The target is the doublecortin domain of human Doublecortin domain-containing protein 2.

Target sequence: KSVLVYRNGDPFYAGRRVVIHEKKVSSFEVFLKEVTGGVQAPFGAVRNIYTPRTGHRIRKLDQIQSGGNYVAGGQEAFKKLNYL

Starting antibody Fv, numbered sequentially along each chain: VH: QVQLVESGGGVVRPGRSLRLSCAASGFTFSDYEMNWVRQAPGKGLEWVAYIDDDGINKYYRDSVKGRFTISRDDSKNTLYLQMNSLRTEDTAVYYCARTLEVRYPDFFAYVGFDVWGLGTTVTVSS VL: DIVMTQSPLSLSVTPGEPASISCRSSQSLLESNGLNYLDWYLQKPGHSPQLLIYLASNRFSGVPDRFSGSGSGTEYTLKISRVEAEDVGVYYCMQTYDLPLTFGQGTKLEIK

The two are predicted to dock like this:
Amino acid sequence: KSVLVYRNGDPFYAGRRVVIHEKKVSSFEVFLKEVTGGVQAPFGAVRNIYTPRTGHRIRKLDQIQSGGNYVAGGQEAFKKLNYL
Amino acid sequence: QVQLVESGGGVVRPGRSLRLSCAASGFTFSDYEMNWVRQAPGKGLEWVAYIDDDGINKYYRDSVKGRFTISRDDSKNTLYLQMNSLRTEDTAVYYCARTLEVRYPDFFAYVGFDVWGLGTTVTVSS
Amino acid sequence: DIVMTQSPLSLSVTPGEPASISCRSSQSLLESNGLNYLDWYLQKPGHSPQLLIYLASNRFSGVPDRFSGSGSGTEYTLKISRVEAEDVGVYYCMQTYDLPLTFGQGTKLEIK
Repeated sequence: KSVLVYRNGDPFYAGRRVVIHEKKVSSFEVFLKEVTGGVQAPFGAVRNIYTPRTGHRIRKLDQIQSGGNYVAGGQEAFKKLNYL
Repeated sequence: QVQLVESGGGVVRPGRSLRLSCAASGFTFSDYEMNWVRQAPGKGLEWVAYIDDDGINKYYRDSVKGRFTISRDDSKNTLYLQMNSLRTEDTAVYYCARTLEVRYPDFFAYVGFDVWGLGTTVTVSS
Repeated sequence: DIVMTQSPLSLSVTPGEPASISCRSSQSLLESNGLNYLDWYLQKPGHSPQLLIYLASNRFSGVPDRFSGSGSGTEYTLKISRVEAEDVGVYYCMQTYDLPLTFGQGTKLEIK
């Protein structure tokens, strides 16, 4: 799977493409580590992944659609912004 | 059987507070996002608040922000709505509602409300 | 906020005849995944609302097949192929595309 990931609270970040390889990304925890490295957000480690319009939290890899857009956040609450 | 039962409604004067509870049974409460929806007498439905499954992420309609707080206690299978600084326009039947998760072969979506409570009536009058 | 506008606001139907309810949104509810984030609910007299249709066209479990939903973008329709007495109540559309979640104003269905 390949997804575009934004930073929570940053409406100007253009998004970072993150590729989910089944062999390398075996769990949601590993996915969060990959996104953390990819987006390099000011809040540090990515703890949560959200849908960009309604802020629903993604908890499992099979909840992620290839080609989808998501928002990465730390421990803070999702901030509703115009990410797309 | 899946069930949601609200309680804690009543008649109060403007400026006072009430705490609504919603008791969940028949499903794993901690797996679901939850909402409050209200209906003023003779009027339509109005979404009020949302809370995610961890209890961290919360959203409110603008007219209740700063006055209402949604919360949950998963050990008690209970959703709450703390309503402070009540106004006459908050008069309504309040429903708790469970977010529907729809799974497709390669993703899933959160949509609508598949389980609704019975409602509890809040009347705010002077 | 996305405004949801239903029409008609009231209709009276002879049993066994079809009914059609429209819902229009102030913005498109079509997401890039090809899904339309629009639900339909029925509130029978004296009862809580119940889900009929999700994602514009999918019947929720237990909903009779005489109910169908269609539409895309900003225009959506709920159809009842043959109205029965138990279908009496108020029908609401609701968008789940963007926050805040918003409902239409409701359509009251009565039996003639």

All structures and binding changes here are computed predictions, not measurements.

Is the heavy R103H/F108L/Y110N variant predicted to bind less well than the parent sequence?

Result: Yes, less well. In the parent sequence, heavy R103 forms a salt bridge with target D62, heavy F108 rests against target Q63, and heavy Y110 lies on target H56 while hydrogen-bonding to the target R57 backbone. The variant cannot be placed reliably, perhaps because three CDR-H3 contacts are disturbed at once.

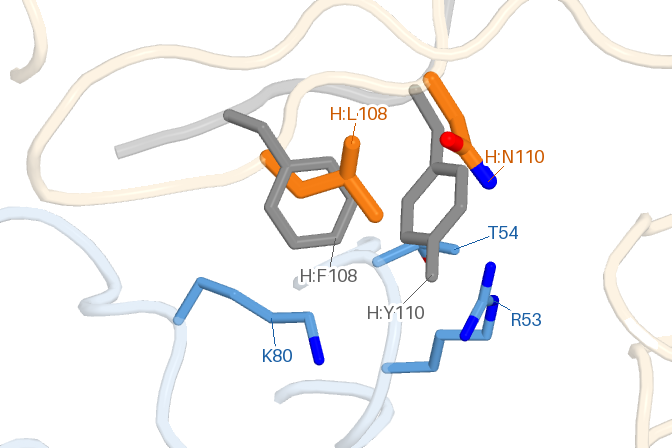
Heavy F108L/Y110N near target R53, T54 and K80, with the old binder overlaid on the new pose, old side chains gray, new ones orange and target residues blue. Here and below, any dashes link polar atoms that lie close in one sampled model; the text counts only contacts that most of the models share.

What is the predicted binding consequence of heavy Y110L with light Y97Q/D98H?

Result: Decline. Besides the ring of heavy Y110, the variant gives up light Y97, which lies against and hydrogen-bonds to target R53, and light D98, which pairs with target K80. No dependable pose emerges, and poorer partners for these two positive residues may be part of the reason.

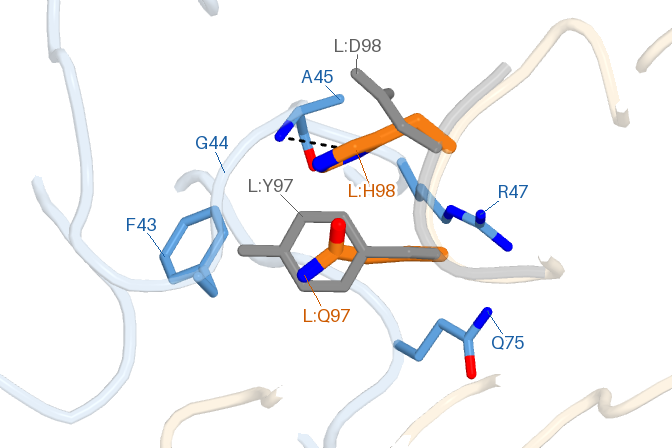
Light Y97Q/D98H near target F43, R47 and Q75, with the old binder overlaid on the new pose.

What consequence does heavy D31S/Y32H/L100I have for binding?

Result: Predicted binding becomes weaker. None of the three original residues touches the target steadily, yet the variant's placement is uncertain. The contacts do not explain this outcome.

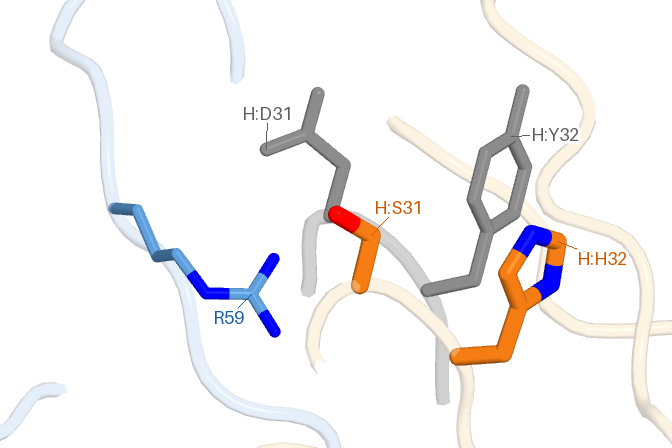
Heavy D31S/Y32H with target R59.

Does heavy Y50N/Y59S/F107N affect how the antibody binds?

Result: It seems to: modelled binding weakens. Heavy Y50 sits against target H56, heavy Y59 covers target G55 and F78 and hydrogen-bonds to the G55 backbone, and heavy F107 meets target Q65. Small polar side chains probably cannot replace three aromatic surfaces, though there is no reliable pose to confirm this.

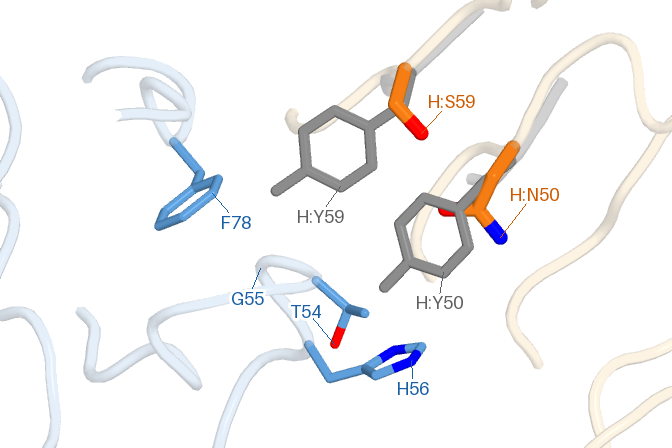
Heavy Y50N/Y59S with target T54, G55, H56 and F78.

Is heavy R103Y expected to bind less well than the parent sequence?

Result: Yes, less well. Tyrosine cannot keep the salt bridge to target D62, and the complex becomes uncertain. The charge pair may help hold the loop in this particular sequence.

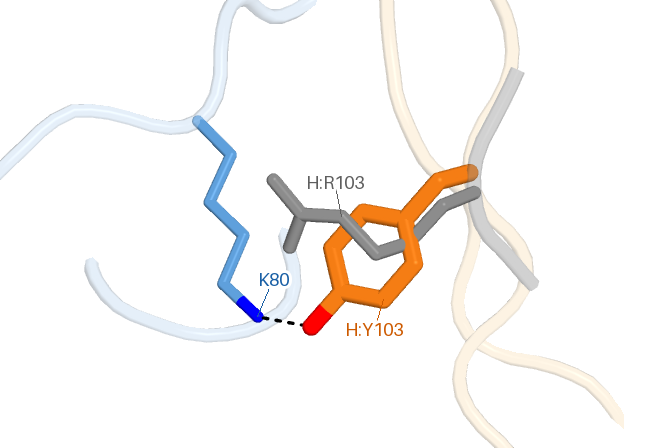
Heavy R103Y near target K80, with the old binder overlaid on the new pose.

What verdict describes the predicted effect of heavy I56L/L100I with light Y37R?

Result: Negligible. Heavy L56 reaches target E76 and A77, where isoleucine has no steady contact, while the other two positions remain without a consistent partner. Heavy N57 and E101 gain hydrogen bonds to target Y50 and Q63, respectively. However, heavy D53 loses its packing against target R59, and heavy R103 approaches the like charge of target K60. Gains and losses may cancel, and the starting design remains the parent sequence.

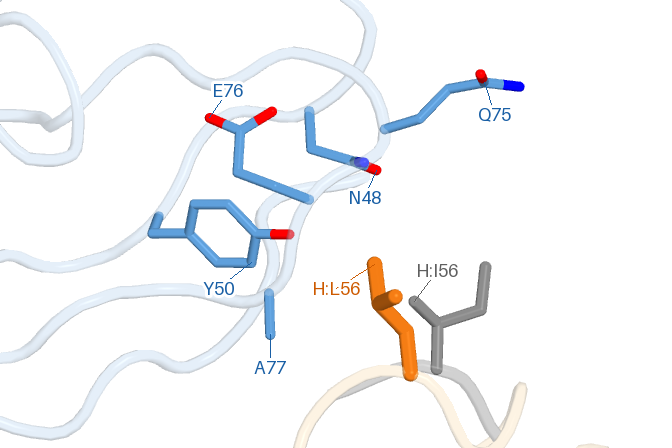
Heavy I56L with target Q75, E76 and A77.

What do heavy Y59F/T99Y and light Y97G together do to binding?

Result: Computed binding becomes weaker. Heavy Y59F removes a hydroxyl from a residue that hydrogen-bonds to the target G55 backbone, heavy T99Y adds bulk where threonine only grazes target H56, and light Y97G strips away a partner of target R53. Without a trustworthy pose, any of them could be responsible.

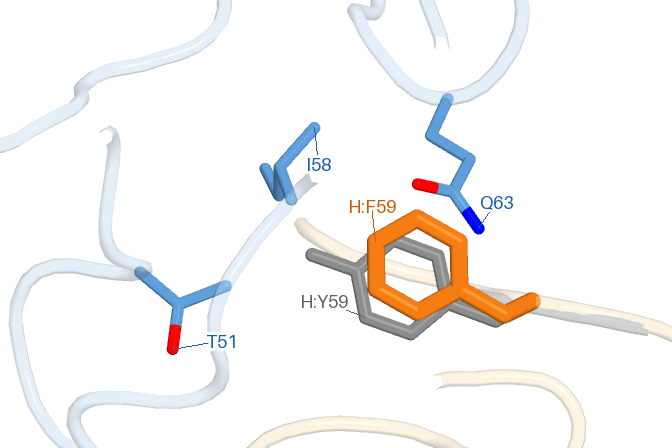
Heavy Y59F near target T51, I58 and Q63, with the old binder overlaid on the new pose.

Does heavy D54Q/F108N with light Y97Q affect binding?

Result: It appears to: predicted binding weakens. Heavy D54Q removes a charge that pairs with target R57, while the other substitutions remove rings lying against target Q63 and R53. The variant has no clear placement, and neutral amides plausibly supply neither the attraction nor the surface.

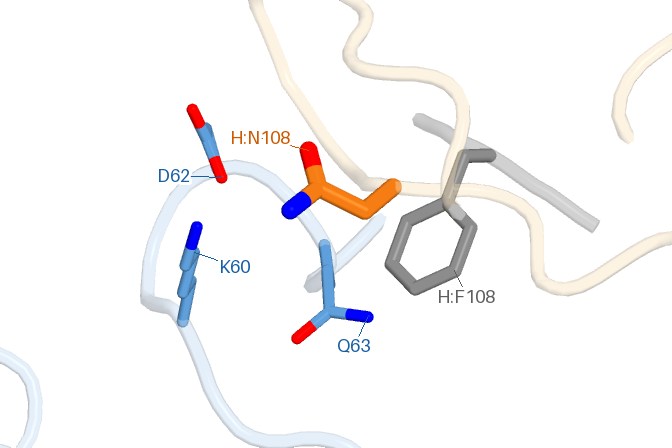
Heavy F108N with target K60, D62 and Q63.

Is heavy D31S/E101P with light L99R predicted to bind less well than the parent sequence?

Result: Yes, less well. Of the original residues, only light L99 makes steady contact, against target T54 and K80. Proline might distort CDR-H3, but the variant's pose is too uncertain to assign a cause.

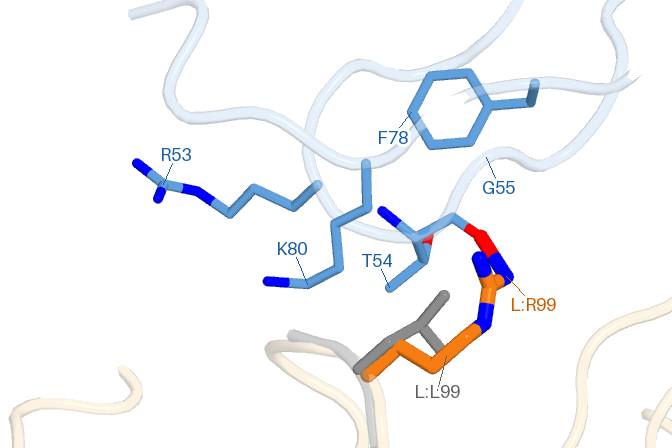
Light L99R with target R53, T54 and K80.

What is the modelled binding consequence of heavy Y110E?

Result: Decline. Tyrosine offers a ring to target H56 and a hydrogen bond to the target R57 backbone, whereas glutamate yields no convincing complex. Even beside a positively charged stretch of the target, this position seems to need a ring more than a negative charge.

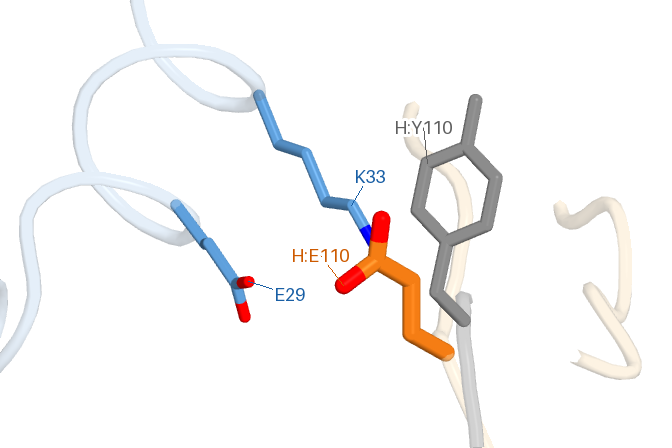
Heavy Y110E near target E29 and K33, with the old binder overlaid on the new pose.

What consequence does heavy I56L/R103Y/F107Y have for binding?

Result: Predicted binding becomes stronger, and this variant becomes the parent sequence. Heavy L56 again meets target E76 and A77, heavy Y103 trades the salt bridge with target D62 for a hydrogen bond to target Q63, and heavy Y107 stays against target Q65. Heavy N57 gains packing against target F78, while heavy Y59 releases target G55. Since heavy R103Y alone is unfavorable and heavy I56L appears in a neutral variant, the gain may depend on the combination.

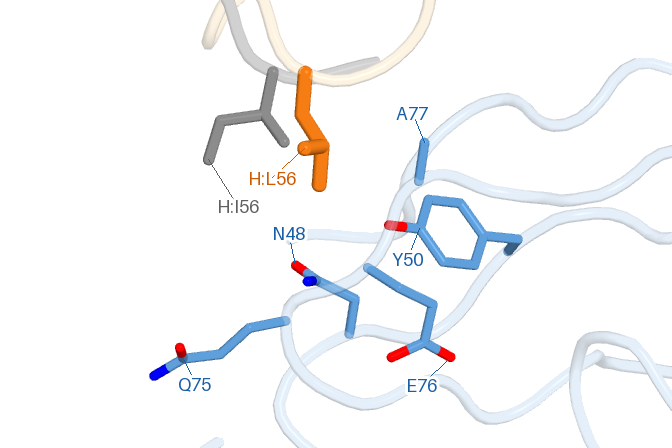
Heavy I56L with target Y50, E76 and A77.

Does heavy D54M/D106N with light T96R affect binding?

Result: It seems to: predicted binding weakens sharply. Heavy D54 forms a salt bridge with target R57, whereas heavy D106 and light T96 merely brush target Q65 and T54. Losing that bridge is a likely contributor, though the substitutions are not separated and no reliable pose is found.

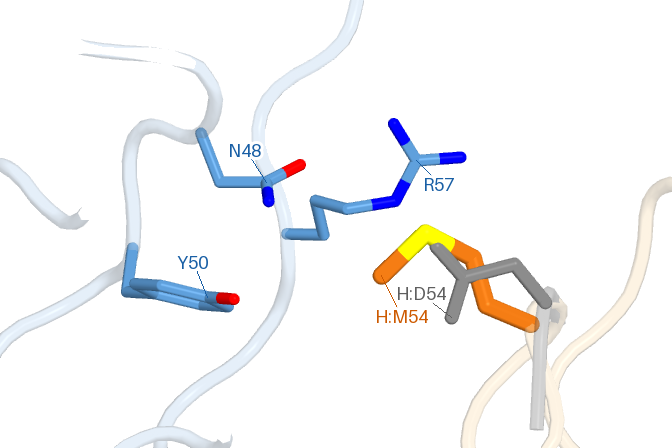
Heavy D54M with target N48, Y50 and R57.

Is heavy D31W expected to bind less well than the parent sequence?

Result: Yes, far less well. Heavy D31 now just skims target R59, too faint a contact to explain so large a drop. Tryptophan may crowd the rim or remove a useful negative charge, but its placement is unresolved.

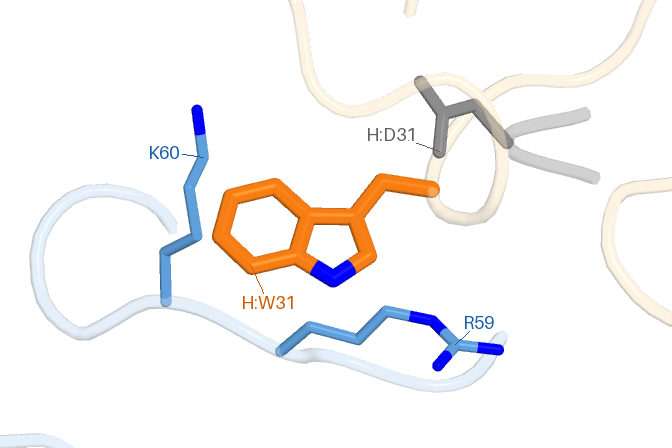
Heavy D31W with target R59 and K60.

Which verdict sums up the predicted binding consequence of heavy Y110F?

Result: Improvement. In the parent sequence, heavy Y110 lies on target H56 and hydrogen-bonds to target R59 and the R57 backbone. Phenylalanine loses both bonds but nestles against target T51 and H56. The ring therefore seems to be what matters, and it may settle better without the hydroxyl. This substitution is carried forward.

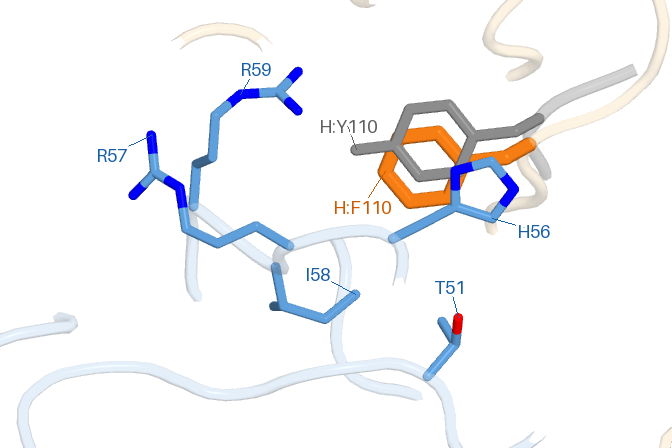
Heavy Y110F with target T51, H56, R57 and R59.

What do heavy L56F/Y103S and light L99R together do to binding?

Result: Computed binding becomes stronger, and all three are kept. Heavy F56 extends the contact with target E76 and A77 to Q75. Light R99 stays against target T54 and K80 and adds a hydrogen bond to the T54 backbone, while heavy S103 gives up tyrosine's hold on target Q63. Elsewhere, heavy D52 gains a salt bridge to target R57, and heavy N57 and Y59 each exchange a contact with target F78 for a hydrogen bond, to target Y50 and the G55 backbone respectively. No single substitution can be credited.

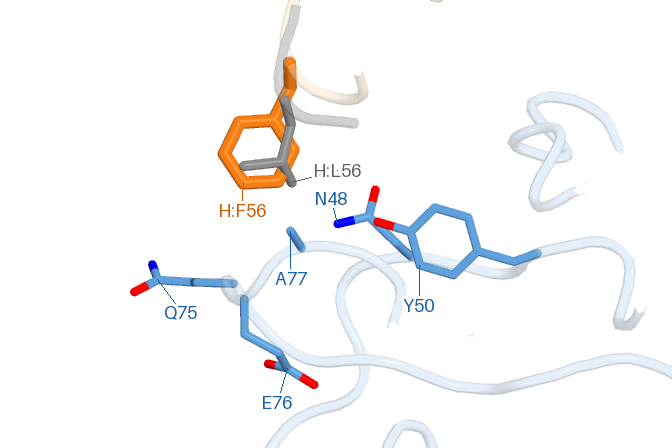
Heavy L56F with target Q75, E76 and A77.

The best design overall carries heavy I56F/R103S/F107Y/Y110F and light L99R. It is predicted to bind far better than the start, with moderate confidence in its interface.

Final sequence: VH: QVQLVESGGGVVRPGRSLRLSCAASGFTFSDYEMNWVRQAPGKGLEWVAYIDDDGFNKYYRDSVKGRFTISRDDSKNTLYLQMNSLRTEDTAVYYCARTLEVSYPDYFAFVGFDVWGLGTTVTVSS VL: DIVMTQSPLSLSVTPGEPASISCRSSQSLLESNGLNYLDWYLQKPGHSPQLLIYLASNRFSGVPDRFSGSGSGTEYTLKISRVEAEDVGVYYCMQTYDRPLTFGQGTKLEIK

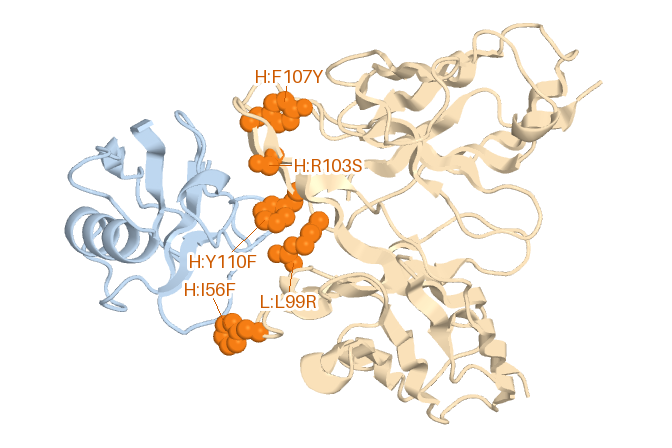
The whole final complex, with the target pale blue, the binder pale orange and side chains that differ from the start as orange spheres.

What, then, does this target want from a binder? The predictions favor acidic side chains facing its positive loops: heavy D52, D53 and D54 around target R57, heavy D53 and E101 at target R59, light E31 at target R53, and light D98 at target K80.

They also favor aromatic surfaces, most clearly heavy F110 against target T51 and H56. Less directly supported are heavy F56 along target Q75 to A77, heavy Y59 over target G55 and F78, heavy Y107 and F108 around target Q65 and Q63, and light Y97 on target R53.

The predictions argue against tryptophan at heavy 31 and glutamate at heavy 110 and, from combined substitutions, against neutralizing heavy D54 or swapping these rings for small or polar side chains. Heavy 103 and light 99 need judging in context, since the same substitutions there appear in variants predicted both weaker and stronger.